# A nanobody against the endoribonuclease YbeY

The surface this nanobody covered on endoribonuclease YbeY, from Chloroflexota, combined a helix bearing an exposed glutamate, strands with both nonpolar and acidic side chains, and a leucine-rich loop.

Target sequence: MAPPPPVYDISIEIDETITDPIDIAAIRSAIETTLRRLNVQEAGLTVVLTTDEYVRTLNAQYRGFDEPTDVLSFAAQENLPDTPSLALPEEALAEVQHYLGDLVIAYPYSVRQAAHYGNSVTAELQLLVVHGVLHLLGYDHDDKASERTMEALQEEILAQFGHAALARRVYE

Starting nanobody: QLQLVESGGGLVQAGGSLRLSCTASGSIHDGGWFRQGPGKEREFVAYILITTGKIYYADSVKGRFTISRDNAKNTLYLQMNSLKSEDTAVYYCAARLLLSPESDVWGKGTRVTVSS

A model of the two together, with the target as the first chain:
């Protein structure tokens, strides 16, 4: 019997102030490719493309820094509810438990970064969501070994979109 | 501070209707309603998954209760029709909020009493 196909529920939300055309399909594809590469069978997540100011506010509120960051990740699985998982129908409980978390992207900053490095905005957003999904899955770059692992995964995944070189970019 | 505030509870005669509201301090990712009757454990009533749009109801309220949302107001609603004495309970809203490090937020509850 073949295993059931992966089930991914990916929501991409764009701040009303952002009027640029955004290649939603390319962003979704990068996320799905990352999830498939790591053998994730079921997952949900939300990507929010928003202003630099809003990301700065979130970063200051939850991370203790008051400086711009191009992507923030809010992992849901570390904070599973103590009580409400009781009595939910099995389907609903499974979806709640498979939710990875949220990614928040400072879109205008990302546009400037893409221009700075000579890349399209689409390629920049694909890099950021690949990076963010790896973080939601528990990868980090706190030491040399974990950094190499994460960079190698990013390079492999981005190569499928023609952007392997972006994986070597250091950013914060 | 992350908060959910329920309202709309009260005393109503059997067969009547009430609408409960739950207003969140931020955008709701998913959420729903639970209730605890006298001497009973808290039980699921209705839940909505915003990413998929799926809605779930407990069998005991199906066809009588309707969950809905107003994302612009960060609000969930529970329309309760054809109320029965068995629906008497404290109704709690619970939700996961978008862009929040906490998984769950619960309201304080709102009491619904259905008299015969």
């Amino acid at each position: 019997m073949a295993p059931p196909p992966p089930v991914y529920d990916i929501s991409i939300e764009i701040d009303e102030t952002i009027t640029d055309p955004i290649d939603i399909a390319a962003i979704r594809s990068a996320i799905e490719t990352t999830l498939r590469r790591l053998n994730v069978q079921e997952a949900g997540l939300t990507v929010v493309l928003t202003t630099d100011e809003y990301v700065r506010t979130l970063n200051a509120q939850y991370r203790g820094f008051d400086e711009p960051t191009d992507v923030l990740s809010f992992a849901a699985q570390e904070n599973l509810p103590d009580t409400p998982s009781l009595a939910l129908p099995e389907e609903a409980l499974a979806e709640v438990q498979h939710y990875l978390g949220d990614l928040v992207i400072a879109y205008p900053y990302s546009v400037r970064q893409a221009a700075h490095y000579g890349n399209s905005v689409t390629a920049e957003l694909q890099l950021l969501v690949v990076h963010g999904v790896l973080h939601l899955l528990g990868y980090d770059h706190d030491d040399k070994a974990s950094e190499r692992t994460m960079e190698a995964l990013q390079e492999e995944i981005l190569a499928q979109f023609g952007h392997a070189a972006l994986a070597r970019r250091v950013y914060e | 501070q992350l908060q959910l505030v329920e309202s709309g509870g009260g005393l109503v005669q059997a067969g009547g209707s009430l609408r409960l509201s739950c207003t969140a301090s931020g955008s709701i990712h998913d959420g729903g309603w639970f209730r605890q009757g006298p001497g009973k454990e808290r039980e699921f009533v209705a839940y909505i998954l915003i990413t998929t749009g799926k809605i779930y109801y407990a069998d005991s309220v199906k066809g009588r209760f309707t969950i809905s949302r107003d994302n612009a107001k960060n609000t969930l609603y529970l329309q309760m029709n054809s109320l029965k004495s068995e629906d008497t309970a404290v109704y709690y809203c619970a939700a996961r909020l978008l862009l929040s490090p906490e998984s769950d937020v619960w309201g304080k509850g709102t009491r619904v009493t259905v008299s015969s």

All structures and outcomes were computed rather than measured, with each effect judged from a predicted interface. Numbering runs sequentially along each chain, not by an antibody scheme. Each round mutated the best design so far, called the template, and mutations always refer to the binder.

## The strand surface and the acidic helix

Round 1 made L99V. The leucine lay against target Y54, D102 and V104, with a backbone hydrogen bond to D102. The mutation was expected to leave binding about as it was, and the template stayed. Valine kept that bond and touched target L58, F74 and V104, suggesting that a smaller nonpolar group could serve.

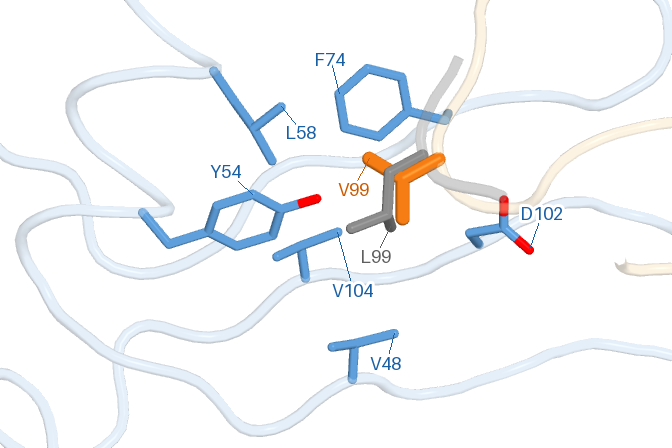
L99V, with the old side chain gray, the new one orange, and target residues including Y54, L58, F74 and V104 blue. Throughout, dashed lines are the polar contacts of just the one model drawn; the text goes by what most predictions agree on, which may be fewer bonds.

Round 2 paired L99Y, at the same site, with S103T, whose serine touched target N79 and L80. Set against the template, the variant was indistinguishable in predicted binding and was not kept. Tyrosine retained the backbone bond and met target Y54, L58, F74 and V104, while threonine only grazed the loop. The patch seemed able to accommodate a ring.

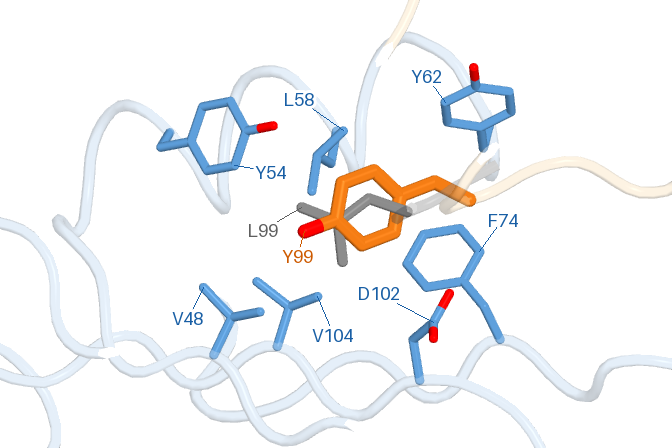
L99Y among target Y54, L58, F74 and V104.

Round 3 combined L49F and K54S. The leucine rested on target E95, and the lysine formed a salt bridge to it. The pair probably left the binder holding more tightly, according to the prediction, and became the template. Phenylalanine spread across target A92, E95 and V96, while serine and binder T52 hydrogen-bonded to E95. Broader coverage of the helix may have helped, but this round could not divide the credit.

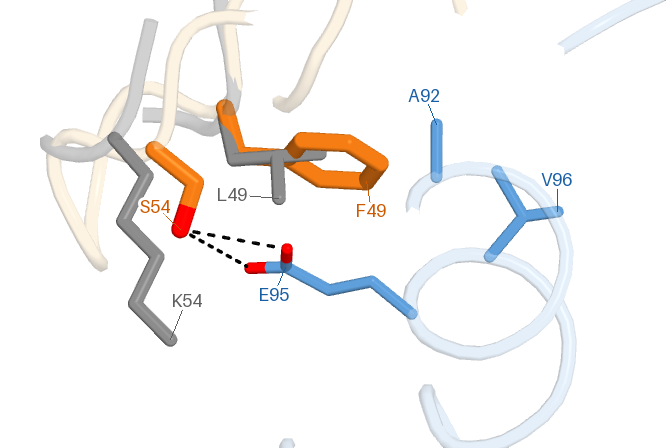
L49F and K54S beside target A92, E95 and V96.

Round 4 joined F49G, removing that ring from the helix, with L99V on the strand surface. The modelled complex appeared far less stable than the template's, and the pair was dropped. No reliable binding arrangement emerged. Since L99V had been tolerated earlier, the missing ring was the likelier cause.

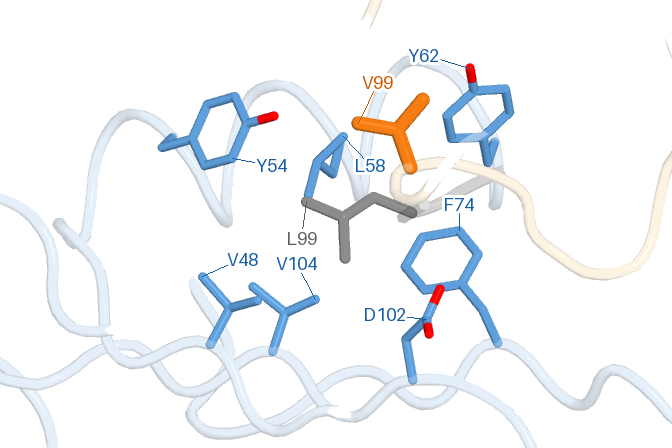
L99V, laid onto the earlier design's pose, near target Y54, F74, D102 and V104.

## Around target Y99, D9 and E95

Round 5 tried H29V, where histidine leaned on target Y99. The prediction was that taking on valine would improve binding, and it was carried forward. Valine touched the same tyrosine, while binder R96 gained a hydrogen bond to the backbone of target V96, and binder L98 gained contact with target V48 and D102. The benefit may have come from better seating of the neighbouring binder loop.

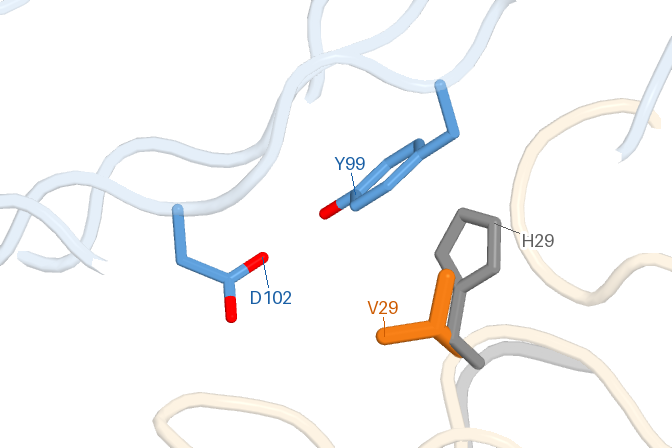
H29V with target Y99 and D102.

Round 6 introduced T52E and R96E. Threonine touched target D9 and hydrogen-bonded to E95; arginine bonded to the backbone of target V96 and touched Y99. The mutations were expected to weaken binding greatly and were discarded. Binder E52 sat close to target D9 and E95, while binder E96 found no steady partner. Charge repulsion and the lost arginine contacts could both have contributed.

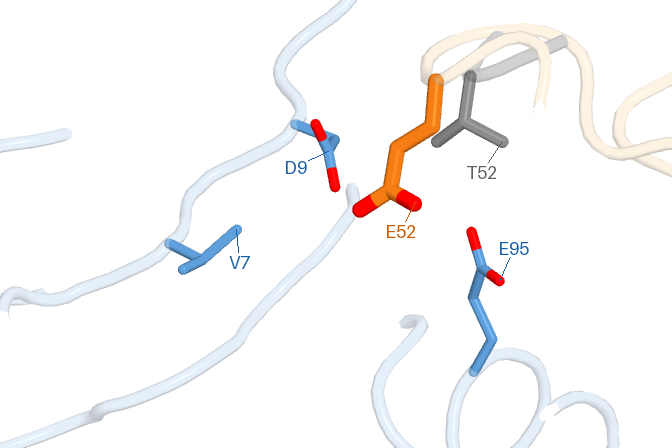
T52E near target V7, D9 and E95.

Round 7 made F49H and R96W, replacing the ring on the target helix and the arginine beside target V96 and Y99. Compared with the template, predicted binding was far inferior, so neither was kept. The binder could not be placed with confidence, leaving no contacts to explain the result.

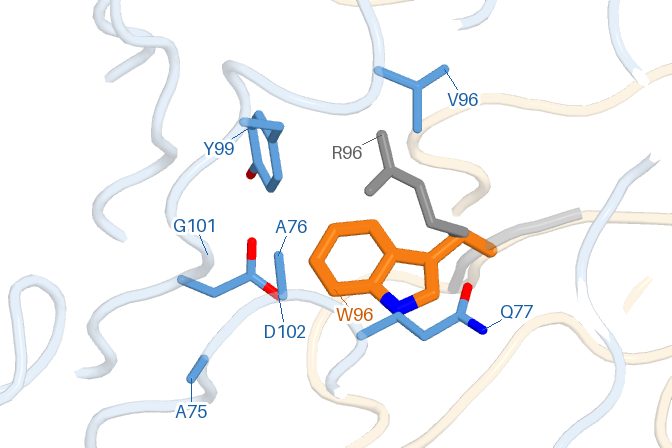
R96W with target A76, V96, Y99 and D102.

Round 8 tested S54K, restoring lysine where serine hydrogen-bonded to target E95. In the model, this probably left the binder holding less tightly, and serine stayed. The salt bridge returned, so the contacts alone did not explain the loss. An exposed ion pair may not repay the cost of immobilizing and partly desolvating a lysine.

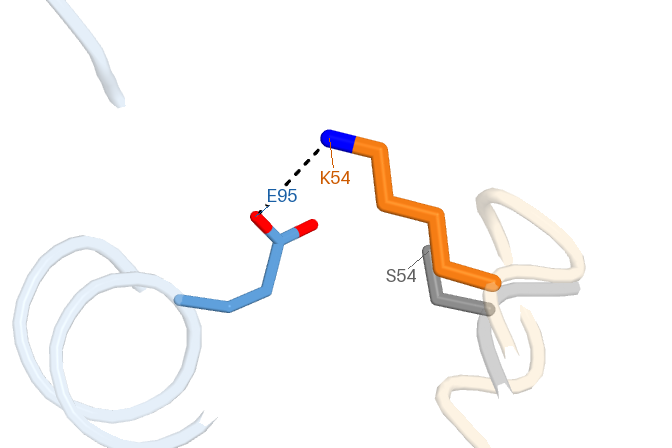
S54K beside target E95.

## The strands near T46 and the helix face

Round 9 combined R96S and L98G. Arginine contacted target V96 and Y99, and leucine covered target T46, V48 and D102. With both mutations, the computed complex looked much less stable, and the template stood. No dependable pose was found. Stripping two large side chains, with added flexibility from glycine, plausibly unseated the binder loop.

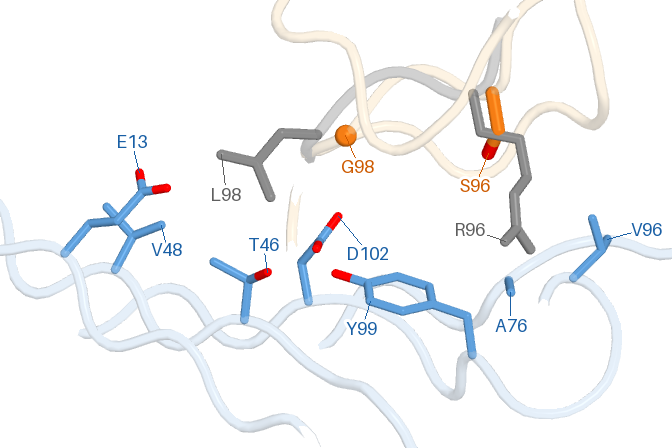
L98G and R96S with target T46, V48, V96, Y99 and D102.

Round 10 made Y56N and L98V. Tyrosine lay on target P89, E91 and A92 and hydrogen-bonded to E95, while leucine covered the strands. Adopting the pair would, by prediction, bring a large loss of binding, so it was set aside. Asparagine reached only target A92 and valine only target T46. Both were probably too short, though their separate costs were unknown.

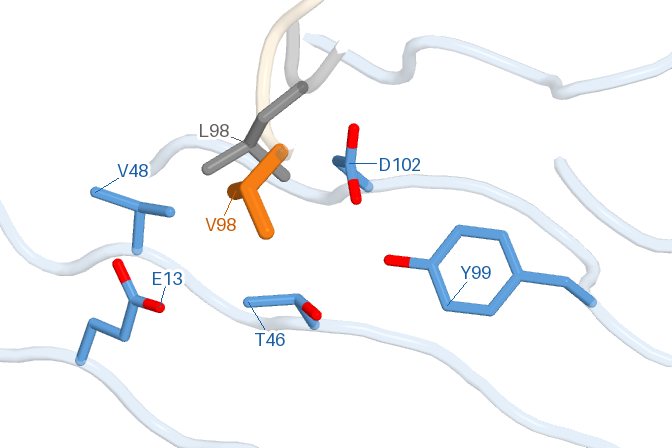
L98V near target T46, V48 and D102.

Round 11 tried D30Y, where aspartate merely brushed target V96. The mutation was expected to improve binding and entered the template. Tyrosine settled against target V96 and Y99. Binder R96 left target V96, instead touching A76, bonding to the F74 backbone and forming a salt bridge with D102. The ring seemed both to cover nonpolar surface and to redirect the arginine.

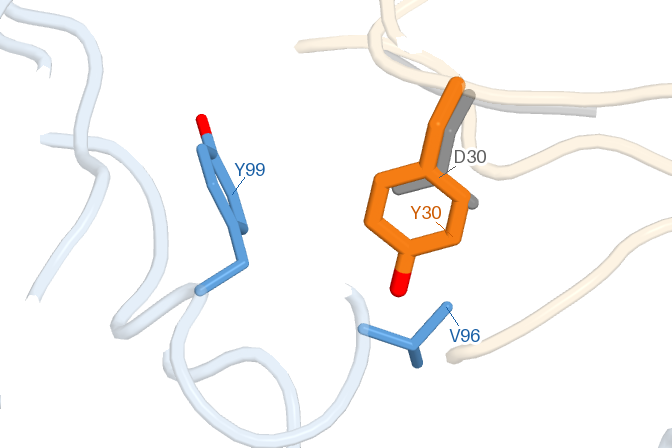
D30Y beside target V96 and Y99.

## The acidic edge and the leucine-rich loop

Round 12 made T51S at a threonine hydrogen-bonded to target D9. Predicted binding could not be told apart from that of the template, which was retained. Serine made the same bond, suggesting that threonine's methyl group added little.

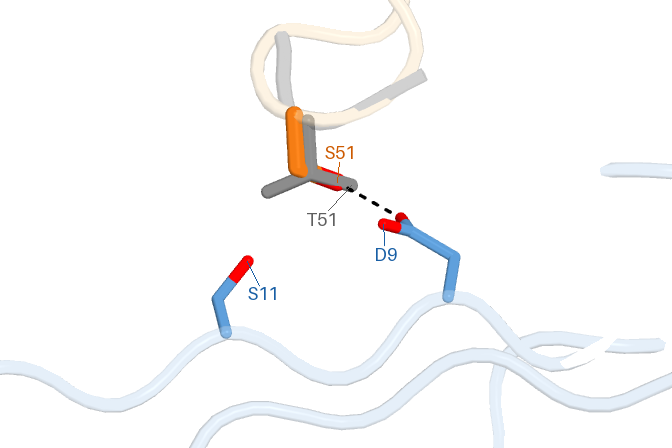
T51S with target D9 and S11.

Round 13 tested S54R at the serine bonded to target E95. The modelled binder probably held about as tightly, and serine remained. Arginine formed salt bridges with target D9 and E95, but binder T51 and P101 lost hydrogen bonds. Gains and losses may have cancelled, and positive charge alone evidently did not explain the earlier lysine result.

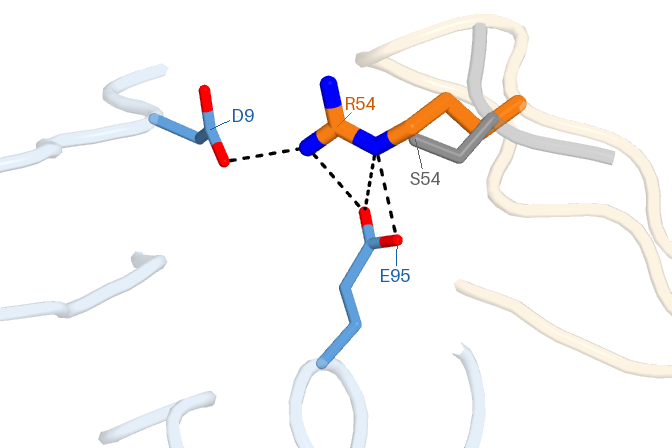
S54R with target D9 and E95.

Round 14 made D104G, where aspartate skimmed target T83 and L86. The predicted complex appeared about as stable as the template's, and the mutation was not adopted. Glycine scarcely reached target P84. Binder F34 and W106 lost target L86, while F34 picked up P84 and A87, so this target loop seemed able to trade contacts.

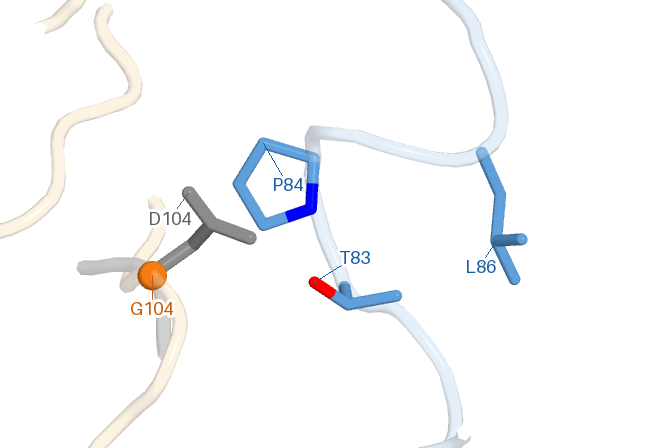
D104G near target T83, P84 and L86.

## From the helix to target F74

Round 15 tried F49K at the ring covering target A92, E95 and V96. Accepting lysine would mean a predicted loss of binding, so phenylalanine stayed. Lysine formed a salt bridge with target D9 and still touched E95, but binder T52 and Y56 lost their hydrogen bonds to that glutamate. The ring may have both covered the helix and supported the polar contacts around it.

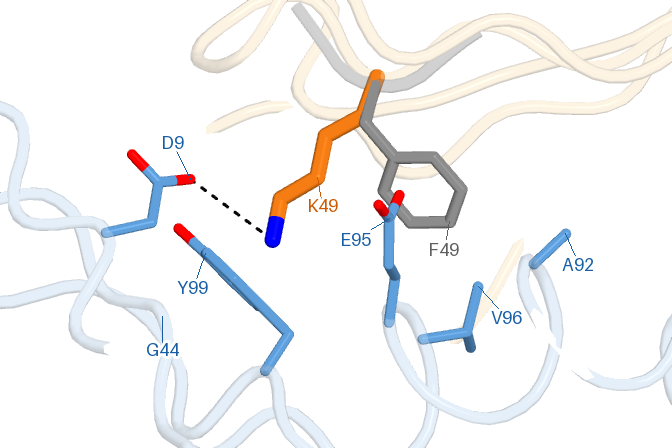
F49K with target D9, A92, E95 and V96.

Round 16 paired Y56F with R96M. Tyrosine touched target E91 and A92 and bonded to E95; arginine engaged target F74, A76, Y99 and D102. The pair was expected to weaken binding sharply and was rejected. Phenylalanine kept the packing without the hydrogen bond, and methionine only grazed target Y99. Similar bulk apparently could not replace the polar groups.

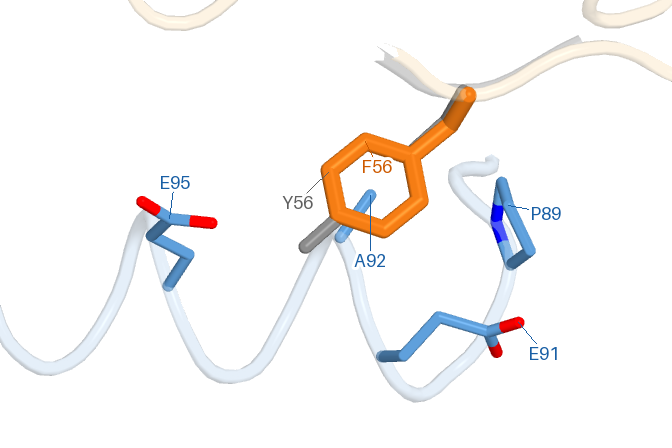
Y56F beside target P89, E91, A92 and E95.

Round 17 changed that arginine alone, with R96V. The binder probably held less tightly, as computed, and arginine was retained. Valine made no lasting target contact, presumably lacking both the reach and the charge to engage target F74 and D102.

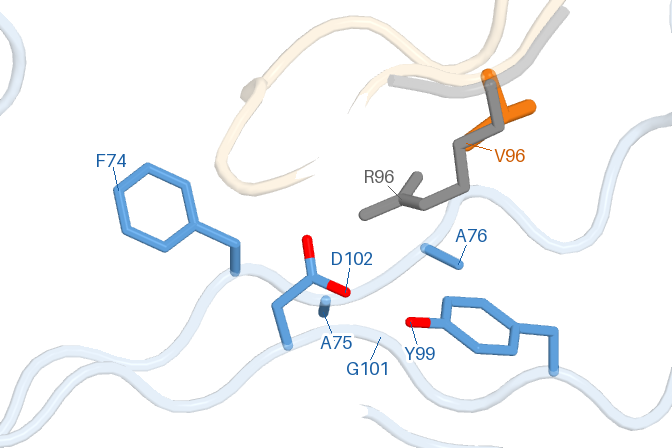
R96V with target F74, A76, Y99 and D102.

Round 18 combined L99Y and P101W. Leucine nestled among target V48, Y54, F74, D102 and V104; proline touched target Y62 and F74, with a backbone hydrogen bond to N79. Carrying both, the modelled complex appeared less stable, and the template stood. Both rings found packing partners, but the bond to target N79 vanished, as did the contact of binder L98 with target V48. Because L99Y had been tolerated in another pairing, the loss of proline's shape was the likelier cause, though it was never tested alone.

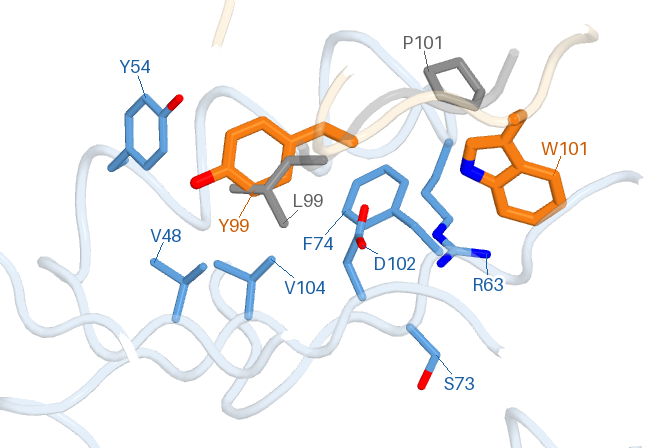
L99Y and P101W with target V48, Y54, F74 and V104.

## The whole interface

The best design carried H29V, D30Y, L49F and K54S. Its interface was modelled with confidence, and its predicted binding was far better than that of the starting nanobody.

Final sequence: QLQLVESGGGLVQAGGSLRLSCTASGSIVYGGWFRQGPGKEREFVAYIFITTGSIYYADSVKGRFTISRDNAKNTLYLQMNSLKSEDTAVYYCAARLLLSPESDVWGKGTRVTVSS

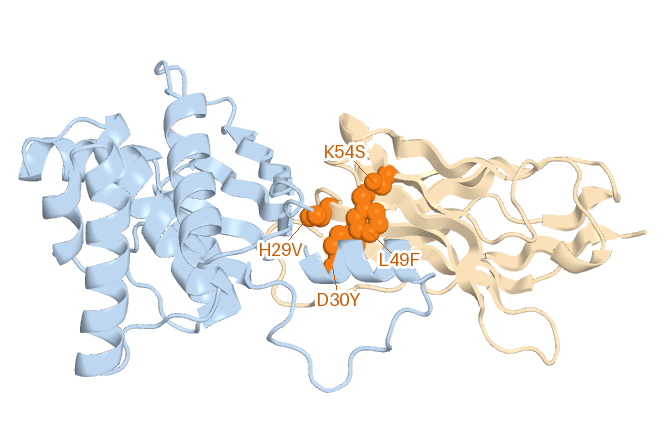
The final complex, with the target pale blue, the binder pale orange, and side chains that differ from the start as orange spheres.

On the helix side, the predictions favored aromatic binder residues at 49 and 30, covering target A92, V96 and Y99, with a compact valine at 29. Around target E95 and D9 they favored neutral hydroxyl groups at binder positions 51, 52, 54 and 56. Added salt bridges there brought no predicted gain.

On the strands, they favored a long, positive arginine at binder position 96, reaching target D102, alongside leucine at 98 and proline at 101, although those two were changed only in paired mutations. Binder position 99 accepted leucine, valine or tyrosine, and positions 103 and 104 seemed forgiving. Binder F34, F44, Y47 and W106 covered the leucine-rich loop but were never mutated.

The predictions argued against lysine at binder position 49 or 54 and against replacing R96. On the evidence of paired mutations, they also disfavored shrinking the side chains at 49, 56 and 98, or placing an acid beside target D9 and E95.